# Side-chain swaps in a minibinder against a SnoaL-like protein

The target was a SnoaL-like domain-containing protein from Dikarya: MSEYTSTREGYQKSMEESLGGRPEDAAVYSEKTAMPSFYHVFNGKKLSLEEYTKGNAEWRSKISDYKPVVHEFLRSGDQLAARMDGTIKVDGVETYFESFMFAKVNDNGKLEYLIERSVWGPPGQDPEHGAQ

The starting design was an 84-residue minibinder: GNLTQEQVLELLQQLKRGELTVTQVARKLVRLAGGDFEKAAKKLIEQLEKEKDKQMRFLIKSVYIAIVFADIYDPEEFLAASDN

Modelled complex:
């Protein structure tokens, strides 16, 4: 638990586990890593722990070949910041993603919240406005 | 609804020309599919399997991911939103 939020290698493993495995095990991951009051701000949309867990379960049912790499990881007191990127197949459709994350970690190593900006698609393009 | 590949291609061309956003195309496709997110997503996969142009492949993938995201997190809100 505290290993997941204390080092880059620990956070790397946490990220691999977040969307790795069976849909029904998403709740096990959430319970291991997040406070009951946890919320996830994903690209501006605030998700409760329940919504986050449901979303992870749905993603697990659709994805394969999920390969995140955590490049930057900073921990200072209860604040955590990280950047990761990688590839993922969604129903067999391969795409690239990059995520920037800020989180607050309690004394037990669990997340109080995770704020994330994530870009999906070829690097350097804005998927909302099409390719330019 | 009976979403056709012709409708998919037209919306993708409007996206490529900058006339619509990814979110607007995603919403229009799901609406044309009668609110069926899986049907709309499958039509995009069908088009992707035929498409060889790198730019168009990127746009198809972007719309596909937007549909998957909306289906997972906020399908009712997504379909109720205005296409302004």
């Amino acid at each position: 638990m505290s290993e997941y939020t204390s080092t880059r290698e620990g956070y790397q493993k946490s990220m691999e586990e977040s969307l790795g495995g069976r849909p029904e095990d998403a709740a096990v991951y959430s319970e291991k890593t997040a406070m009951p009051s946890f919320y996830h701000v994903f690209n501006g949309k605030k998700l409760s722990l329940e919504e986050y867990t449901k979303g992870n379960a749905e993603w697990r049912s659709k994805i394969s070949d999920y390969k995140p790499v955590v490049h930057e990881f900073l921990r200072s007191g209860d604040q955590l910041a990280a950047r990761m990127d990688g590839t993922i197949k969604v129903d067999g459709v391969e795409t690239y993603f990059e995520s920037f994350m800020f989180a607050k970690v309690n004394d037990n190593g669990k997340l109080e919240y995770l704020i994330e900006r994530s870009v999906w698609g070829p690097p350097g393009q804005d998927p909302e406005h099409g390719a330019q | 609804g009976n979403l056709t590949q012709e409708q998919v291609l037209e919306l993708l061309q409007q996206l490529k020309r900058g006339e619509l956003t990814v979110t607007q195309v995603a919403r229009k496709l799901v609406r044309l599919a009668g609110g069926d997110f899986e049907k709309a997503a499958k039509k995009l996969i069908e088009q992707l399997e035929k498409e060889k142009d790198k730019q168009m492949r990127f746009l198809i993938k972007s719309v596909y991911i937007a549909i998957v995201f909306a289906d997972i997190y906020d399908p009712e809100e997504f379909l109720a939103a205005s296409d302004n």

Helix 4 of the binder supplied most of the starting interface. Its early turns lay along the target's C-terminal stretch, its middle covered target V90, V93 and W120, and its end met target F42, L47 and W59. Helix 2 reached target E128, and helix 5 reached target K45.

No binding measurements enter this account; structures and effects alike were predicted. Each mutant was built from, and compared with, the best design so far, termed the incumbent. Residues belong to the binder unless assigned to the target.

## Helix 4 and its flanks

The first mutant, F58R/D74M, replaced a ring resting on target P122 and Q125 and a loop aspartate lying against target K45. No effect on affinity was expected. In a shifted pose, R58 hydrogen-bonded to the backbone of target P123 and met target D126, while M74 only grazed target K45. The polar contacts may have offset the lost ring packing. Neither swap was kept.

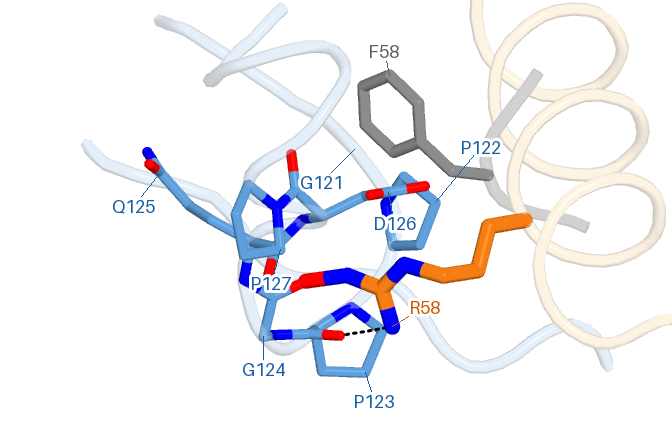
F58R beside target P122, P123, Q125 and D126, with the old side chain gray, the new one orange and target residues blue. The close-ups each come from a single predicted structure, whose polar contacts are dashed; some don't hold up in repeat predictions, and the text doesn't count them.

L48Y/Y64M altered two residues touching target V93; Y64 also contacted target V90 and hydrogen-bonded to target D91. The mutant was predicted to bind far worse and was discarded. It could not be placed reliably on the target. Crowding by the larger Y48 was one possible cause, inseparable here from the change at 64.

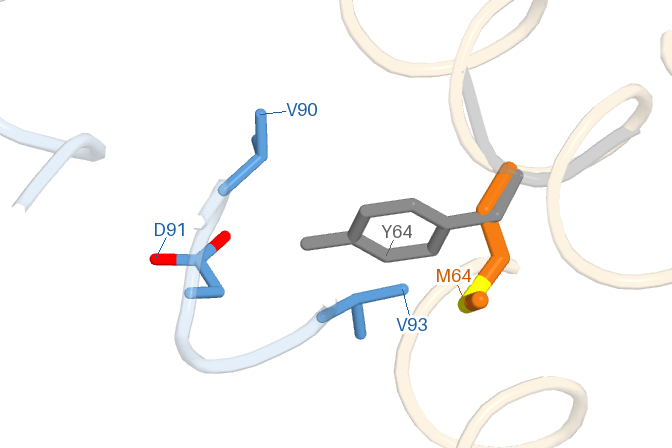
Y64M, laid onto the earlier design's pose, near target V90, D91 and V93.

Q55F/Y73H changed a glutamine that brushed target A131 and a tyrosine that lay on target L47 and W59, hydrogen-bonding to the latter. After these swaps, predicted binding was looser, and the incumbent stayed. The mutant's position was uncertain. Histidine, shorter and more polar, may have failed to match the tyrosine's reach, though F55 could also have contributed.

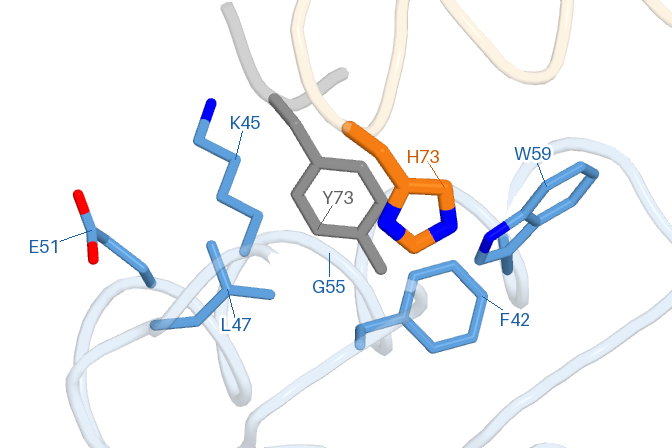
Y73H among target F42, K45, L47 and W59.

F69N/E77D removed a ring from target F42 and W59 and shortened the glutamate paired with target K45. Modelled engagement was reduced relative to the incumbent, so the pair was dropped. No dependable structure emerged, but a small amide would plausibly be a poor partner for two aromatic side chains.

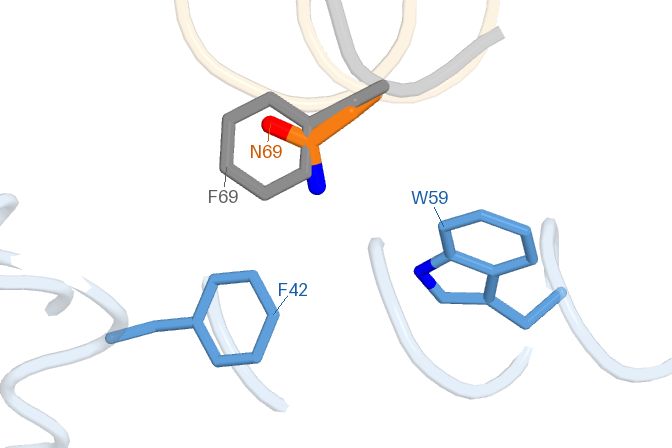
F69N facing target F42 and W59.

In I72M/D74Q, the original isoleucine lay along target G55, E58, W59 and K62, and the aspartate against target K45. The mutant was predicted to bind about as favorably as the incumbent, which was retained. M72 kept all those partners except target G55, and Q74 scarcely reached target K45. A flexible nonpolar chain apparently could stand in for the branched one.

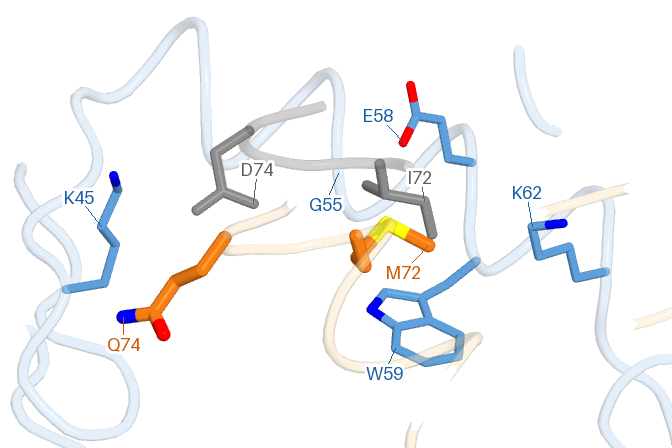
I72M/D74Q with target K45, G55, E58, W59 and K62.

F58Y/D74T was examined next, revisiting the ring on target P122 and Q125 and the aspartate by target K45. Computed binding was essentially unaffected, and neither swap was adopted. Y58 still covered target P122, and T74 met target K45. Three tolerated replacements suggested that the charge of D74 mattered little.

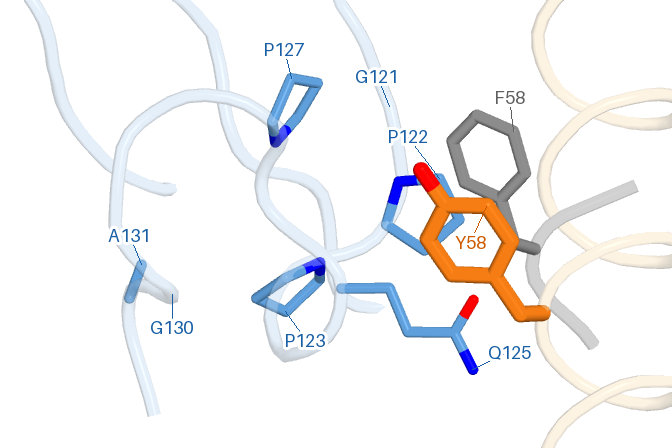
F58Y near target P122, P123 and Q125.

## Around the target's C-terminal stretch and W59 helix

V22W/L59V/I72Y involved three contacts: V22 touched target E128 and shared a backbone hydrogen bond with it, L59 rested on target G130, and I72 lay along the helix bearing target W59. The expected effect on affinity was severely detrimental, and the mutant was rejected. No trustworthy pose was obtained. Two bulky new rings may have prevented close approach, but no single swap could be blamed.

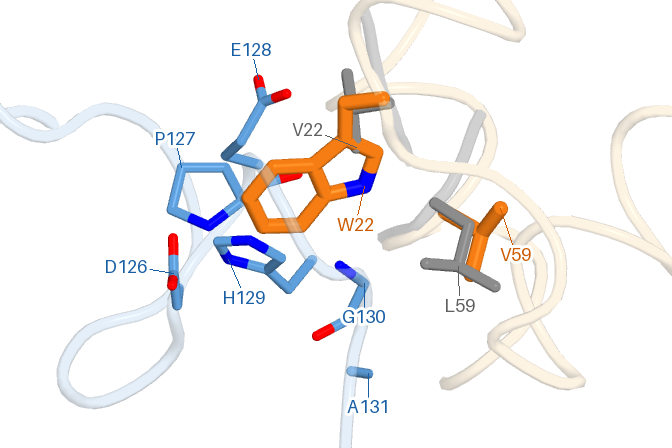
V22W/L59V, laid onto the earlier design's pose, beside target E128, H129 and G130.

I72M/S82E again replaced the isoleucine on target G55, E58, W59 and K62, along with a loop serine that had no lasting target contact. The mutant was predicted to bind about equally and was not kept. M72 once more gave up only target G55, and E82 found no partner, supporting the view that methionine was tolerated without adding anything.

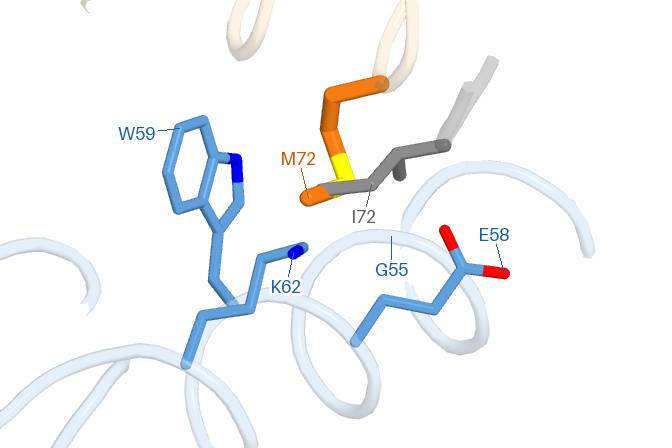
I72M against target G55, E58, W59 and K62.

E38D/Q55K/D71Q changed peripheral residues in helices 3 and 4, of which only Q55 reached the target, lightly, at target A131. After these swaps, the binder was predicted to bind tighter and became the incumbent. K55 lay against target D126 and E128, forming a salt bridge with the former; Q71 grazed target K62, and D38 had no steady partner. A positive charge beside this acidic stretch was the likeliest explanation, although it was not tested alone.

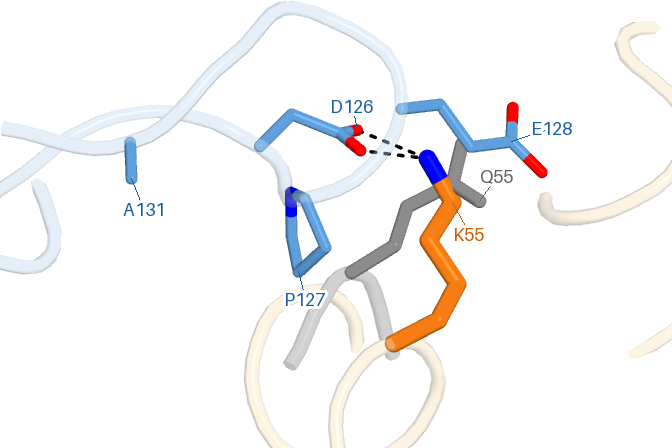
Q55K near target D126, P127, E128 and A131.

F58I/I72Y removed the ring that now spanned target P122 and Q125 to P127, and placed a ring where isoleucine met target G55, E58 and W59. Predicted engagement fell below the incumbent's, and both swaps were dropped. I58 made only glancing contacts. Y72 hydrogen-bonded to the backbone of target G55, but neighboring Y73 lost target L47 and its hydrogen bond to target W59. Thinner packing at 58 or disturbance of Y73 could explain the decline.

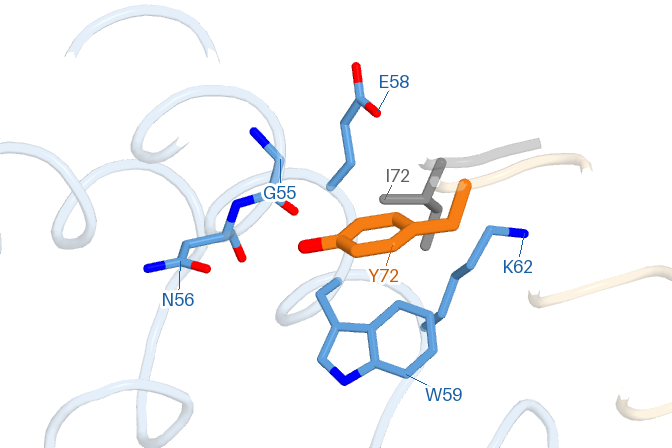
I72Y beside target G55, E58 and W59.

## The aromatic patch and its charged rim

F58L/I65H/Y73V ran the length of helix 4. F58 had covered the loop around target P122, I65 had touched target T95, G121 and P122, and Y73 had engaged target F42, L47 and W59. The mutant was computed to bind far less favorably than the incumbent and was set aside. Its placement was unresolved; altering three packing sites together probably left too little complementary surface.

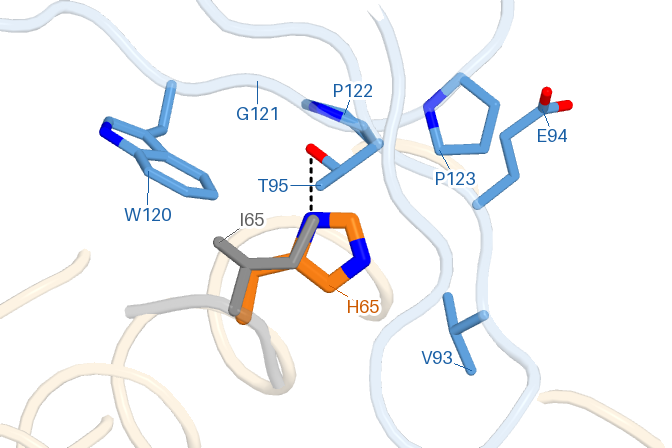
I65H among target T95, W120, G121 and P122.

F69N/E77W replaced the phenylalanine nestled against target F42, W59 and W120, and a glutamate by then only skimming target K45. Predicted binding was diminished, leaving the incumbent in place. N69 hardly reached the three aromatics, and W77 made no stable contact. Both mutants carrying F69N had lost ground, pointing to aromatic packing as the cause, though each also altered position 77.

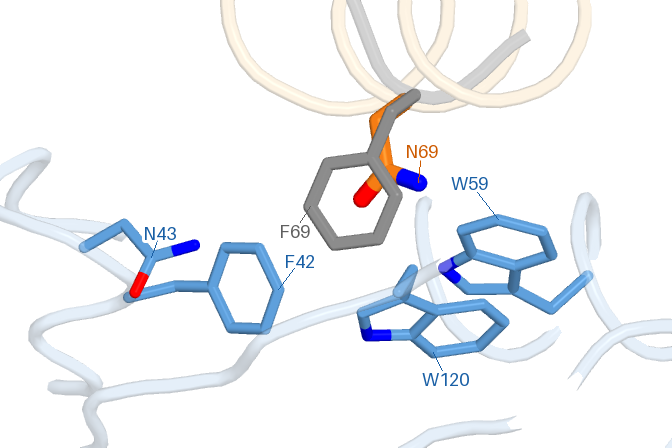
F69N with target F42, W59 and W120.

I65H/Q71E changed the isoleucine on target T95, G121 and P122 and the glutamine at the edge of target K62. No net effect on affinity was expected, and the pair was not carried forward. The binder shifted, with H65 against target T95 and W120 and E71 in a salt bridge with target K62. Histidine could evidently be accommodated at 65, although the new charge pair might have masked a cost.

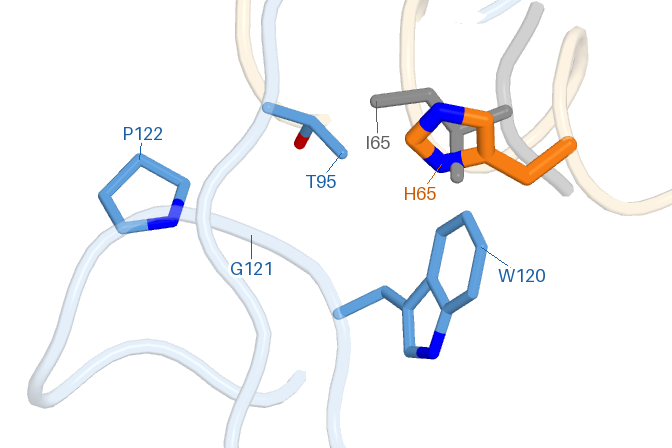
I65H next to target T95, W120, G121 and P122.

I72V/D74K/E77D shortened the side chain on target G55, E58 and W59 and changed two acids in marginal contact with target K45. The mutant was predicted to bind worse and was discarded. V72 kept the same partners, K74 touched target K45 and L47 and formed a salt bridge with target E51, and D77 had no steady contact. These contacts did not readily explain the loss.

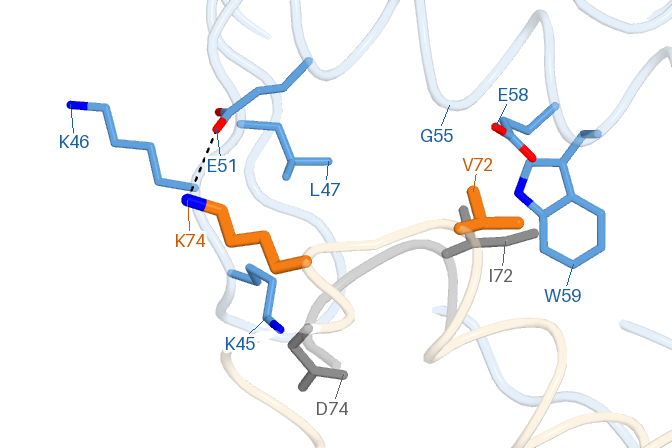
I72V/D74K near target K45, L47, E51 and W59.

## Between target V93 and the ends of helix 4

I45M/Y64V altered a helix 3 residue that barely reached target V93, and the tyrosine that covered target V90 and V93 while hydrogen-bonding to target D91. This mutant was predicted to bind more favorably than the incumbent and replaced it. M45 and V64 both rested on target V93, and Q71 settled against target K62. The tyrosine's hydrogen bond thus appeared dispensable, perhaps because aliphatic side chains fitted the target valine well. In hindsight, this cast more suspicion on L48Y in the earlier pair.

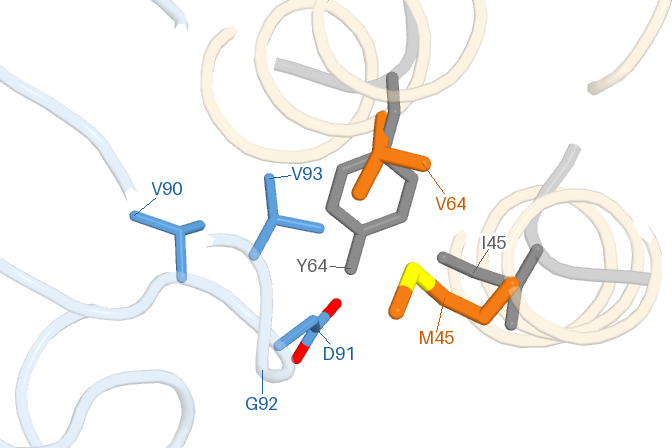
I45M/Y64V around target V90, D91 and V93.

K55E/I72M reversed the charge of the lysine, now salt-bridged to target E128, and replaced the isoleucine on target G55, E58 and W59. Computed binding was greatly diminished, and the incumbent stood. No reliable arrangement was found. Because I72M had twice been tolerated, repulsion between E55 and target D126 and E128 was the more probable cause.

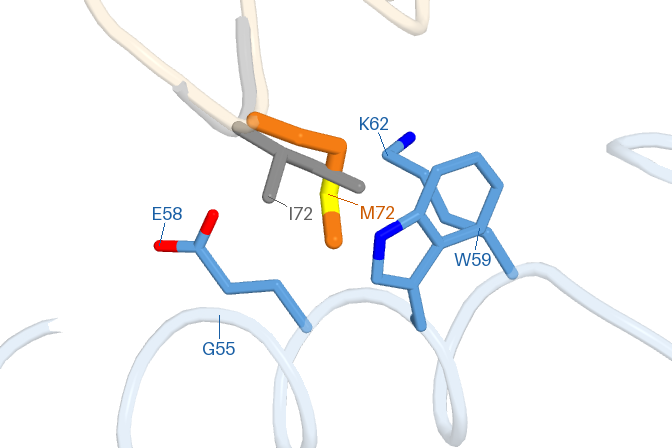
I72M alongside target G55, E58, W59 and K62.

M45I/K61G restored isoleucine where methionine had touched target V93, and removed a side chain lying across target V93 and P122. The predicted effect on affinity was beneficial, and the mutant became the incumbent. I45 now met target D91, while G61 barely contacted either former partner. Losing the long lysine may have eased the helix's approach, but the contacts gave no clear explanation and the swaps were not separated.

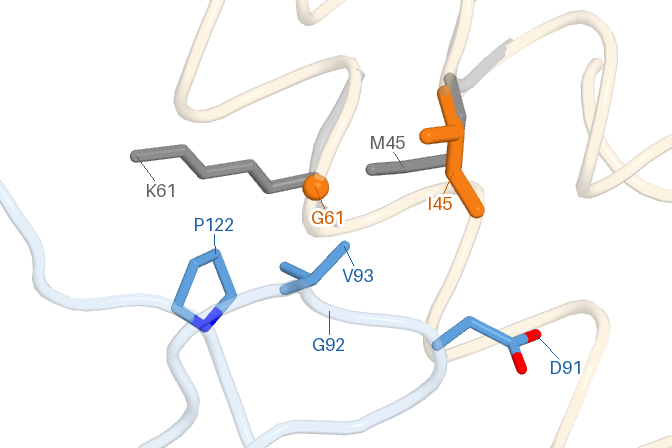
M45I/K61G with target D91, V93 and P122.

F69L/I72F removed the ring facing target F42, W59 and W120 and introduced one where isoleucine lay on target G55, E58 and W59. Modelled engagement was sharply reduced relative to the incumbent, and the mutant was rejected. It could not be positioned with confidence. Leucine may have underfilled the aromatic patch while phenylalanine crowded the target helix, consistent with the mutants carrying F69N or I72Y.

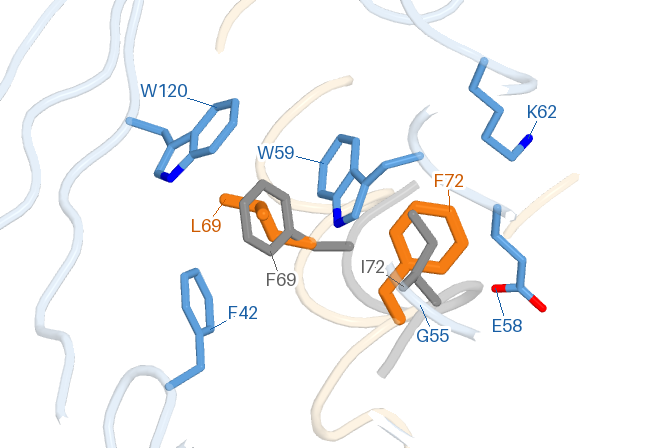
F69L/I72F among target F42, G55, W59 and W120.

## The interface as a whole

The best design came from the M45I/K61G mutant, differed from the start by E38D/Q55K/K61G/Y64V/D71Q, and was predicted to bind far better than it: GNLTQEQVLELLQQLKRGELTVTQVARKLVRLAGGDFDKAAKKLIEQLEKEKDKKMRFLIGSVVIAIVFAQIYDPEEFLAASDN

In its confidently modelled interface, target K62 formed a salt bridge with D38 and a hydrogen bond with Q71, while K54 and S62 touched target Q125 and P122, respectively. K55 was not among the steady contacts, so its role may have been general electrostatic attraction more than a fixed pairing.

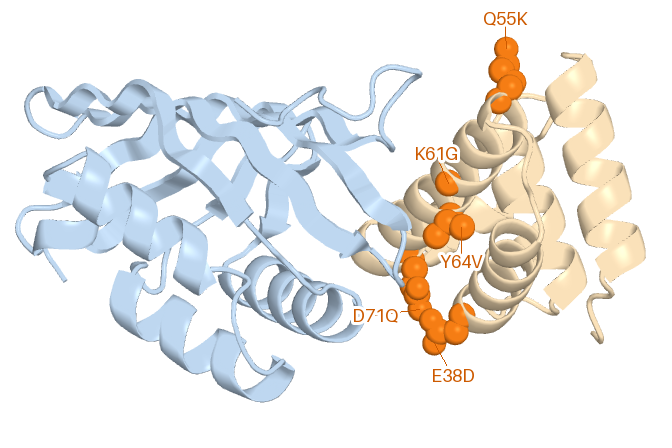
The whole final complex, with the target pale blue, the binder pale orange and side chains differing from the start as orange spheres.

For this target, the predictions favored a largely nonpolar face on helix 4, although all preferences were inferred from combined swaps. F69 and Y73 supplied rings for the patch formed by target F42, L47, W59 and W120, with Y73 adding a hydrogen bond. Position 72 suited isoleucine or methionine, beside V68 on target W59 and V90. In the middle, the predictions favored valine at 64 against target V93, glycine at 61 and isoleucine at 65, where histidine was also tolerated alongside E71. At the edges, they favored lysine at 55 near the target's acidic stretch and polar partners for target K62. Position 58 accepted phenylalanine, tyrosine or arginine, and 74 accepted several uncharged residues. The changes to avoid were those found in mutants predicted to bind more weakly, chiefly an acid at 55, a ring or valine at 72, smaller residues at 69 or 73, branched aliphatics at 58, and added bulk at 22 or 48.